Q: The target is an HTH hxlR-type domain-containing protein from Methanobacteriaceae, with this sequence: MTKIESAINNCPVELSLNLITKKWTILLIRDMFFGKTRFKEFKKNKDITNKILTKRLRELEEAELITRTENPNNANDVEYHLTEKGKSLNKIIYDLAMFTVNTDEYNVYYTEDEKRDIKELFKNKLDIS

The starting minibinder is: ESPEKRVLRIMIADAQESLAEVRDEIAEVDQEAEASGDRPAHQPAMAQAKGIEARLLAMLAELRRQLQ

Predicted structure:
Amino acid sequence: MTKIESAINNCPVELSLNLITKKWTILLIRDMFFGKTRFKEFKKNKDITNKILTKRLRELEEAELITRTENPNNANDVEYHLTEKGKSLNKIIYDLAMFTVNTDEYNVYYTEDEKRDIKELFKNKLDIS
Amino acid sequence: ESPEKRVLRIMIADAQESLAEVRDEIAEVDQEAEASGDRPAHQPAMAQAKGIEARLLAMLAELRRQLQ
């Protein structure tokens, strides 16, 4: 099997998708870039059950994209934070947002001022230069 | 087709995916309740999932009405 045939059969894009495309996964990473660290913050404005949110967070932790930190003196004091591996997803999130903002189908949602504001917000939160 | 209708179709597809996911969870919780022999312990999870199912069904009904 040639290197090209092997790359097609084990496509790096497909492998990345297996890591990040379950419902909610990329949005949870986005939320952590935006400063959310708590289970209840991740639930806000999502139709997600506690069971599924727990499962997604566990999957992200197992993939080493996030860490989970418990306060040993208070089991209810749990924080979730991006690892450096998780932070490497910043440009993917930025490009997803910019694709939406710049696609004619979505122009009805955003004025030119809003597009600029969204771009600057995401550059800041995702540490994009 | 209008941009508004294309967006409605996208929203419908997303809600349908969410509905399928929550229905899988409802089935999983039902199986866990049966296997444990302790249905009352699983009722809070079941109620939460069925609440989300109801909201998704209501949202789909409204989106489909707007698509017409």
């Amino acid at each position: 099997m040639t290197k090209i045939e092997s790359a097609i059969n084990n496509c790096p894009v497909e492998l990345s998708l297996n890591l990040i495309t379950k419902k909610w996964t990329i949005l949870l990473i986005r939320d952590m870039f935006f400063g959310k660290t708590r289970f209840k913050e991740f639930k806000k404005n999502k139709d997600i059950t506690n069971k599924i949110l727990t499962k997604r967070l566990r999957e992200l932790e197992e993939a080493e994209l996030i860490t989970r930190t418990e306060n040993p003196n208070n089991a209810n004091d749990v924080e979730y934070h991006l690892t450096e591996k998780g932070k490497s997803l910043n440009k993917i999130i930025y490009d997803l947002a910019m694709f939406t903002v710049n696609t004619d189908e979505y122009n009805v949602y955003y004025t030119e001022d809003e597009k600029r504001d969204i771009k600057e917000l995401f550059k800041n939160k995702l540490d994009i230069s | 087709e209008s941009p508004e209708k294309r967006v409605l179709r996208i929203m419908i597809a997303d809600a349908q995916e969410s509905l399928a996911e929550v229905r899988d969870e409802i089935a999983e919780v039902d199986q866990e309740a049966e296997a444990s022999g302790d249905r009352p312990a699983h009722q809070p999870a079941m109620a939460q999932a069925k609440g989300i199912e109801a909201r998704l069904l209501a949202m789909l009904a409204e989106l489909r009405r707007q698509l017409q």

A: All structures and binding effects here are computed predictions, not measurements.

Q: Is the binder predicted to bind better with Q48G+A49S?

A: No, worse. The binder's Q48 rests against target T49 and N50 and hydrogen-bonds to N50, including its backbone, while A49 only grazes T49. The mutant has no reliable pose. Glycine has no side chain to make those bonds, a likely cause, though the two swaps are not separated.

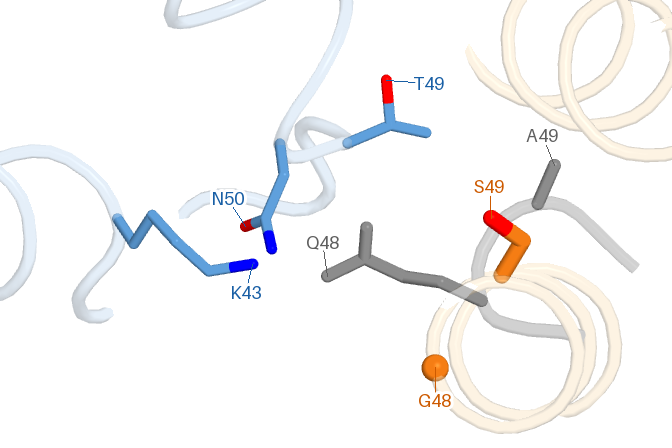
Q48G+A49S near target K43, T49 and N50, with old side chains gray, new ones orange and target residues blue. Only one of the repeated predictions is pictured each time, with dashes for its possible hydrogen bonds; the discussion ignores those that don't recur across predictions.

Q: To decide what to keep, should we expect E4M+S18Q to bind worse than the current lead, still the starting design?

A: Yes, it should bind worse. Binder E4 just brushes target V108, as S18 does target K23. The mutant cannot be placed with confidence, and such faint contacts do not explain why.

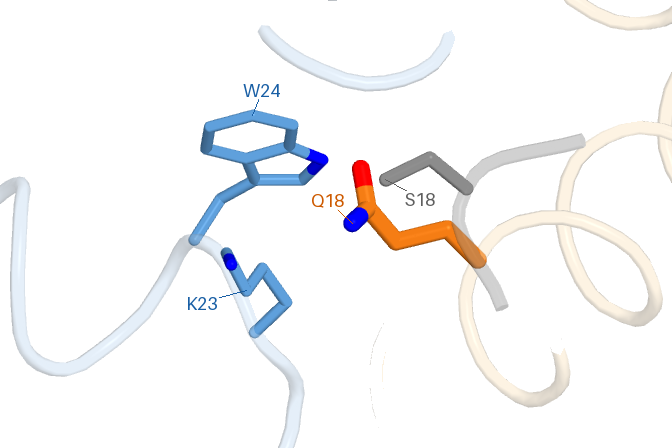
S18Q beside target K23 and W24.

Q: Up, down or flat: predicted binding after Q48M+R55A?

A: Down, with no dependable pose. Methionine cannot reproduce Q48's hydrogen bonds to target N50, and alanine cannot replace R55's salt bridge to target D47. Either loss could be responsible.

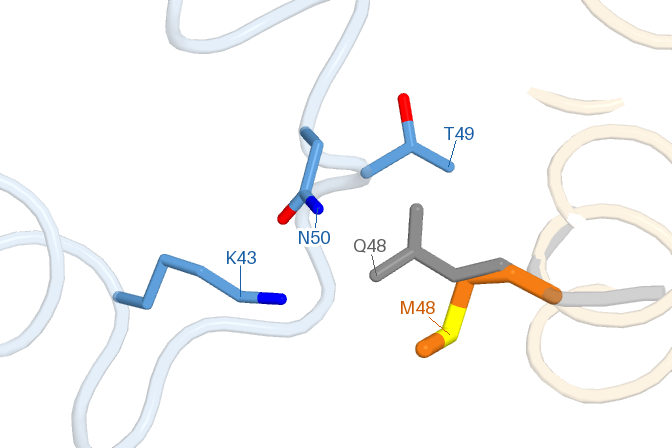
Q48M, overlaid on the earlier pose, with target K43, T49 and N50.

Q: How does R6N+S18E affect the computed favourability of binding?

A: It goes down, and the binder's placement becomes uncertain. Its R6 lies against target E105, while S18 hardly reaches target K23. Removing a positive charge beside a glutamate may hurt, but S18E could contribute too.

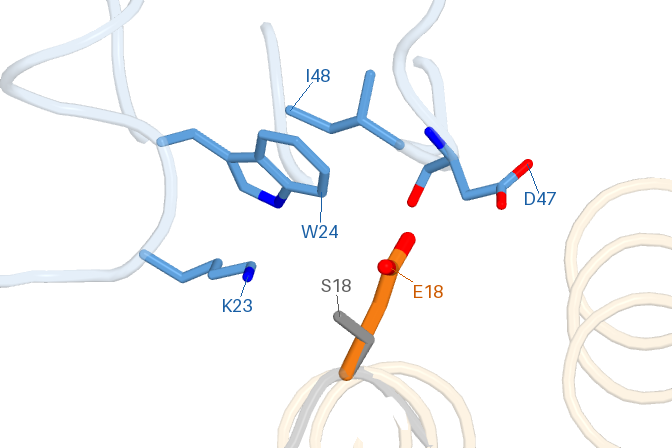
S18E, overlaid on the earlier pose, with target K23, W24, D47 and I48.

Q: Does I10E+E21D retain less predicted affinity than the current lead?

A: Yes, less, and no clear pose emerges. Binder I10 sits against target Y106, and E21 touches target K23 and forms a salt bridge with R56. Putting a charge into a hydrophobic contact and shortening the acid's reach are both plausible costs.

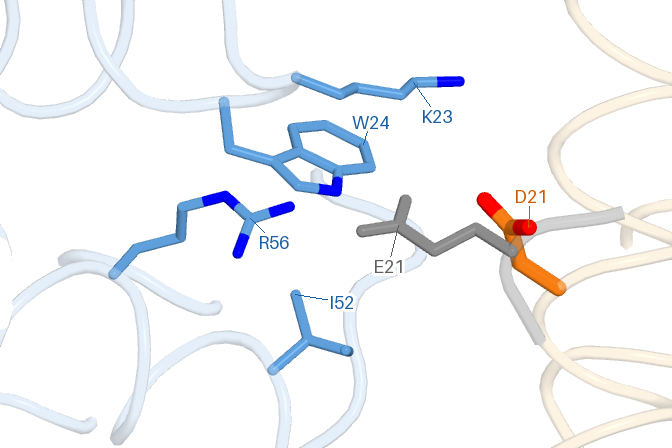
E21D among target K23, W24, I52 and R56.

Q: Does modelled binding improve with R6H+Q48H?

A: No, it worsens, leaving no trustworthy pose. The swaps replace the binder residues that meet target E105 and the T49 and N50 pair. Histidine's compact ring may be a poor substitute for either flexible side chain.

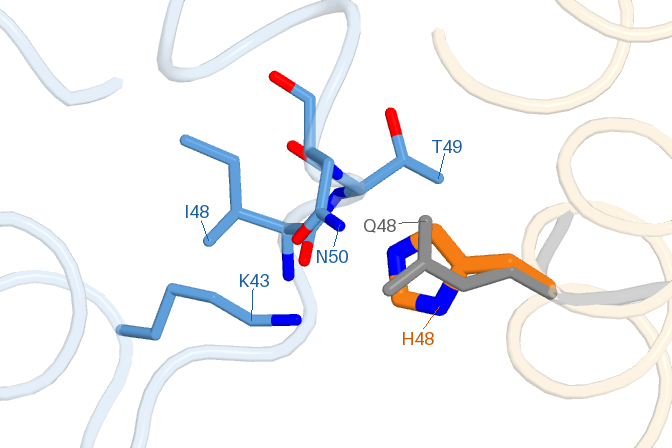
Q48H, overlaid on the earlier pose, with target K43, I48, T49 and N50.

Q: Should Q48L+A49Y be expected to bind worse than the current lead?

A: Yes, worse. Leucine lacks the amide with which Q48 bonds to target N50, and tyrosine adds bulk where A49 skims target T49. Lost bonds or crowding could explain it, but there is no reliable pose to check.

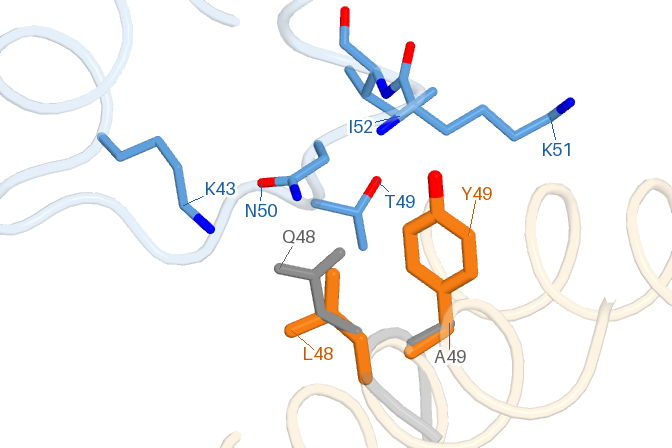
Q48L+A49Y, overlaid on the earlier pose, with target K43, T49, N50 and K51.

Q: Is predicted binding up, down or flat after M59K?

A: Up, by a large margin. Binder M59 scarcely meets target D47, whereas K59 forms a salt bridge with it. A second positive partner alongside the binder's R55 appears to suit this acidic loop residue. On the first helix, binder P3, E4 and R6 also gain contacts with target E105, V108 and Y106, respectively. This mutant becomes the current lead.

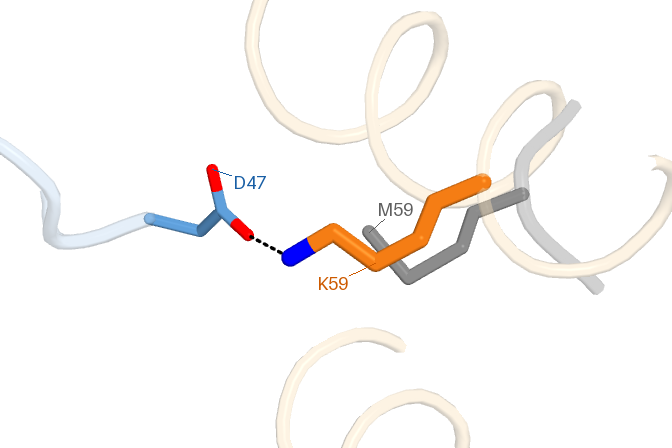
M59K beside target D47.

Q: What does Q48S do to the computed favourability of binding?

A: It falls sharply. Binder S48 makes no lasting contact, giving up the packing on target T49 and N50 and the hydrogen bonds to N50. Binder R6 and V7 also lose target Y106. This single swap suggests that polarity is not enough at position 48, and that serine lacks the reach.

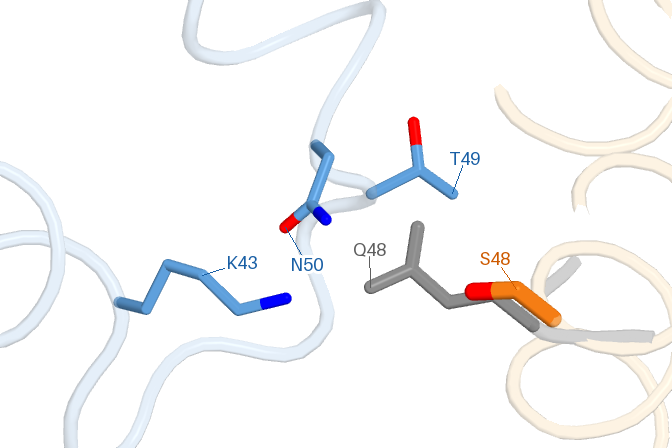
Q48S with target K43, T49 and N50.

Q: Does E28K+Q48T hold less predicted affinity than the current lead?

A: Yes, far less, with no convincing pose. Binder E28 forms a salt bridge with target K51, which a lysine could instead repel. Threonine, like serine, is probably too short to replace Q48's bonds to target N50.

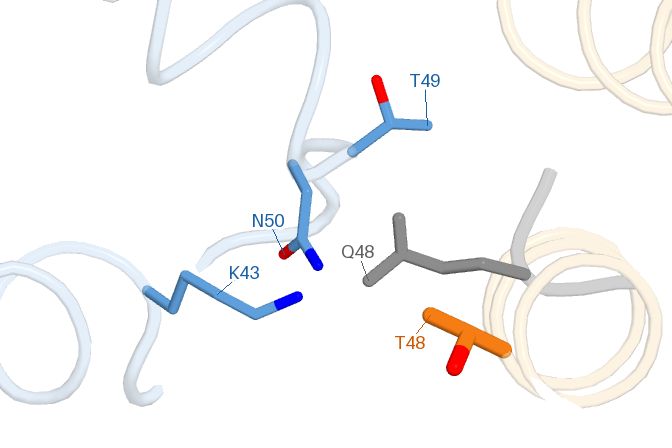
Q48T with target K43, T49 and N50.

Q: Is the binder expected to bind better with Q48Y?

A: No, far worse, and it cannot be placed reliably. Tyrosine can hydrogen-bond, but its large, rigid ring presumably cannot fit against target T49 and N50 as glutamine does.

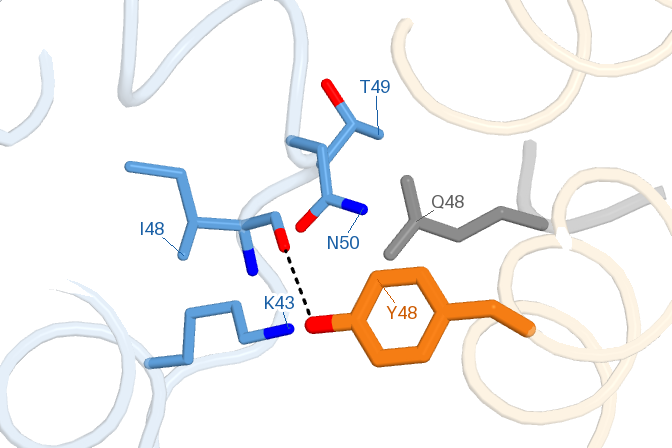
Q48Y with target K43, I48, T49 and N50.

Q: In choosing what to keep, should we expect weaker binding from S18T+E25V?

A: No, it should bind better. Binder T18 keeps serine's hydrogen bond to target K23 and adds packing against W24 and D47. Binder V25 gives up a hydrogen bond to target T49, but still touches T49 and K51 and adds target I52. Better nonpolar packing at either site may account for the gain. Elsewhere, binder R6 trades target Y106 for a salt bridge with E105, E21 leaves target K23, and E28 loses its bridge to target K51. Both swaps join M59K in the current lead.

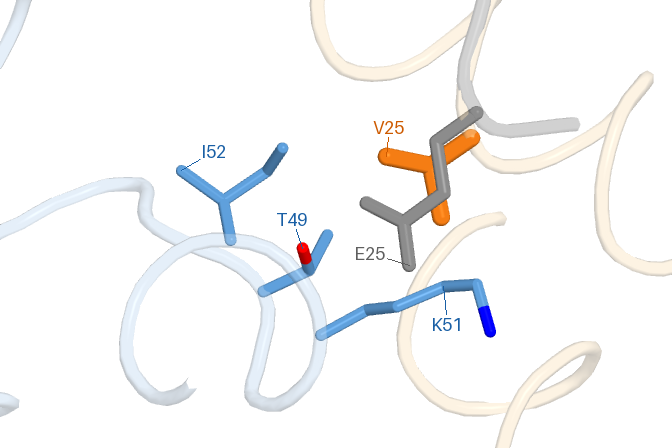
E25V with target T49, K51 and I52.

Q: Up, down or flat: modelled binding after E4K+L56Q?

A: Flat. Binder position 4 touches target V108 with either charge, and Q56 hydrogen-bonds to target D47 where leucine packs. Binder R6, E17 and E28 pick up interactions with target Y106, K23 and K51, respectively, while T18 loses target W24 and D47. These changes may cancel, and neither swap is kept.

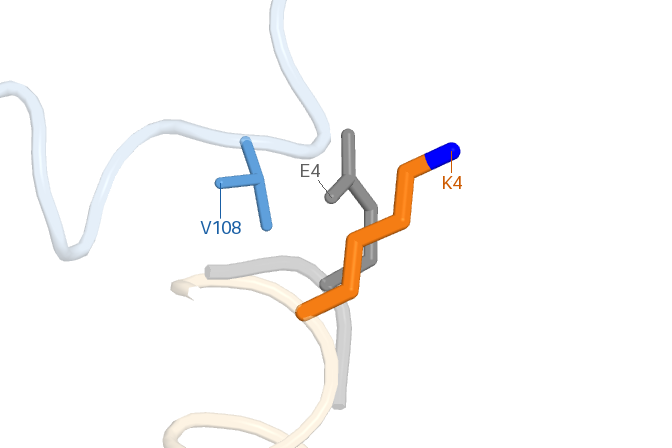
E4K beside target V108.

Q: How is the predicted favourability of binding affected by M11A+A49Q?

A: It goes down steeply. Binder A11 loses methionine's contact with target Y109. Q49 now presses on target T49, while neighbouring Q48 loses both T49 and its bond to the target's N50 backbone. The larger residue may displace Q48, though the cost cannot be divided between the swaps.

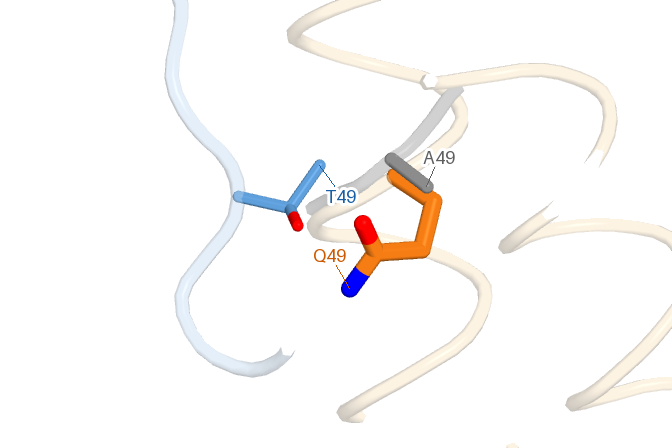
A49Q beside target T49.

Q: Does M11Q+Q48E retain less computed affinity than the current lead?

A: No, it holds more. Binder Q11 replaces packing on target Y109 with a hydrogen bond. E48 drops one hydrogen bond to target N50, but keeps the backbone bond and the packing on T49 and N50, and adds a salt bridge to target K43. Binder E28 also regains its bridge to target K51. Glutamate offers glutamine's reach plus a complementary charge, which plausibly helps, although neither swap is isolated. Both enter the current lead.

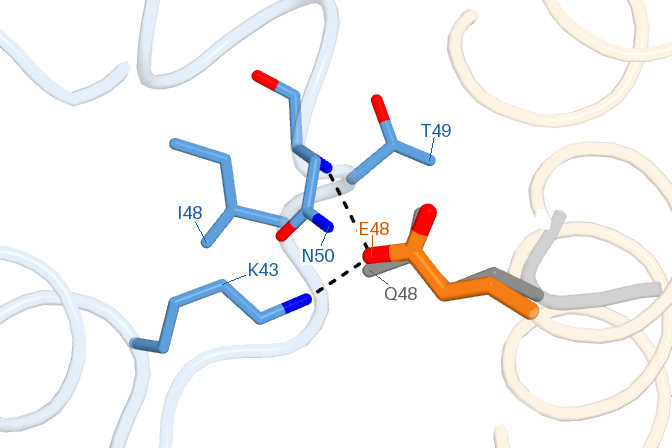
Q48E with target K43, I48, T49 and N50.

Q: Does E21L+I52N give better predicted binding?

A: No, worse. Binder E21 hydrogen-bonds to target W24 and touches target I52, whereas L21 only rests against K23 and W24. The binder's own I52 packs against target D47 and T49, which asparagine hardly reaches, and binder V29 loses target K51. Both the missing bond and the looser packing may matter.

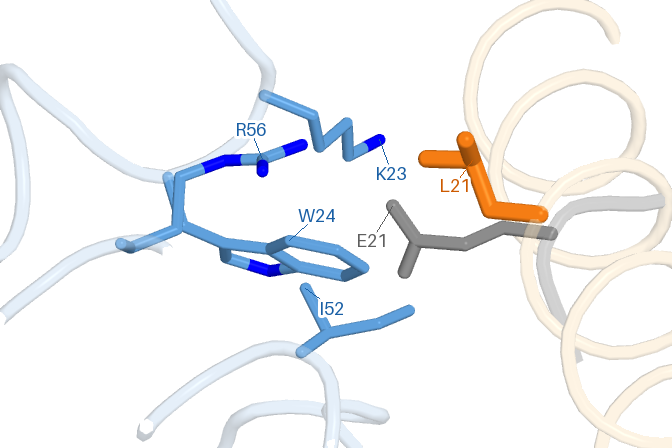
E21L among target K23, W24, I52 and R56.

Q: Should we expect V7I+Q11K to bind worse than the current lead?

A: No, about the same. Binder I7 keeps target Y106 and exchanges V108 for Y109, while K11 loses the hydrogen bond to Y109 and finds no stable partner. Binder P3 gains target V108, and I10 loses Y106. The larger isoleucine may offset the losses. The current lead stays.

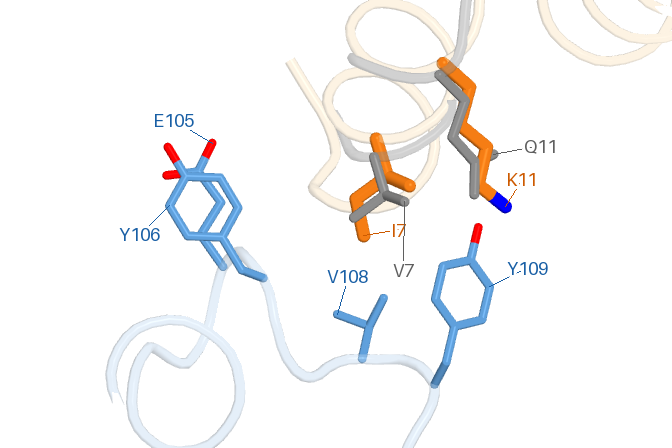
V7I+Q11K with target E105, Y106, V108 and Y109.

Q: Does predicted binding go up, down or stay flat with E48Q+I52R?

A: Far down, with no reliable pose. Reverting to glutamine removes the charge that pairs with target K43, but earlier leads accommodate Q48. That casts suspicion on arginine, which may be too long for the spot where isoleucine meets target D47 and T49, though it is not tested alone.

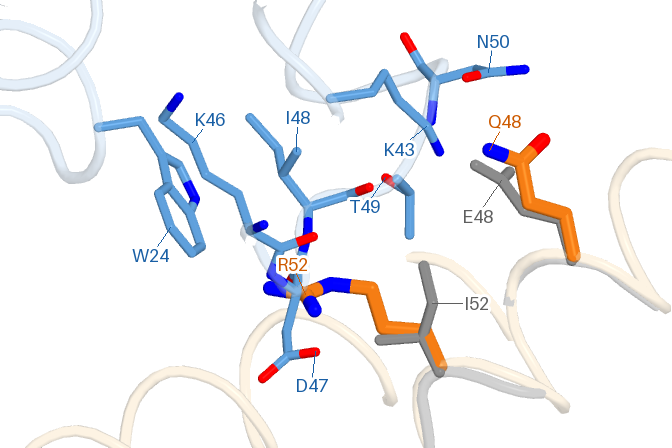
E48Q+I52R, overlaid on the earlier pose, with target K43, D47, T49 and N50.

Q: What happens to the modelled favourability of binding with E48D+L56F?

A: It drops greatly. Binder D48 keeps the bridge to target K43 and the contacts with N50, but loses T49. F56 touches target D47 as leucine does, while binder T18 loses W24 and D47. Binder V7 shifts from target V108 to E105, and binder I52 gains target I48. A shorter acid or a bulkier ring may disturb the fit, but the contacts only partly explain so large a drop.

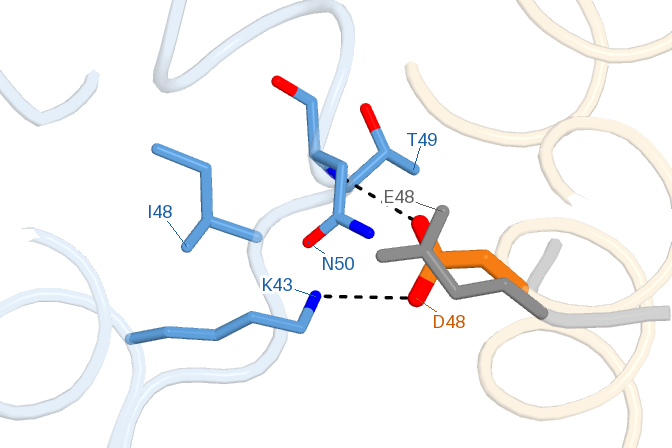
E48D with target K43, I48, T49 and N50.

Q: Which design comes out best overall?

A: The one carrying M11Q+S18T+E25V+Q48E+M59K. It has a confidently modelled interface and is predicted to bind far better than the start. Its sequence is: ESPEKRVLRIQIADAQETLAEVRDVIAEVDQEAEASGDRPAHQPAMAEAKGIEARLLAKLAELRRQLQ

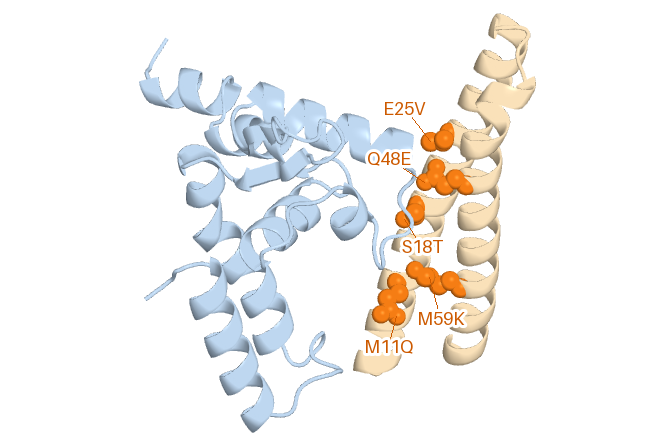
The whole final complex, with the target pale blue, the binder pale orange and side chains that differ from the start as orange spheres.

Q: What does this target want from a binder?

A: On the binder's second helix, the predictions favour positive charge around target D47, supplied by R55 and K59, with I52 and L56 packing alongside. K59 is the one gain traced to a single swap. At binder position 48 they favour a polar side chain of glutamine's length that reaches target T49 and the N50 backbone, with glutamate also pairing with target K43.

On the first helix, the favoured design sets small branched side chains, T18 and V25, against target W24 and I52, respectively. Its acids meet the target's donors and positive charges: D14 pairs with K23, E21 bonds to W24, and E28 and E32 pair with K51. Binder P3, R6, V7 and I10 pack along the target loop from E105 to V108, and Q11 bonds to target Y109.

The predictions argue most clearly against a short or bulky aromatic residue at binder position 48. With less certainty, since the swaps come in pairs, they also disfavour enlarging A49, making I10 or I52 polar or charged, and removing the charges that face target D47 and K51.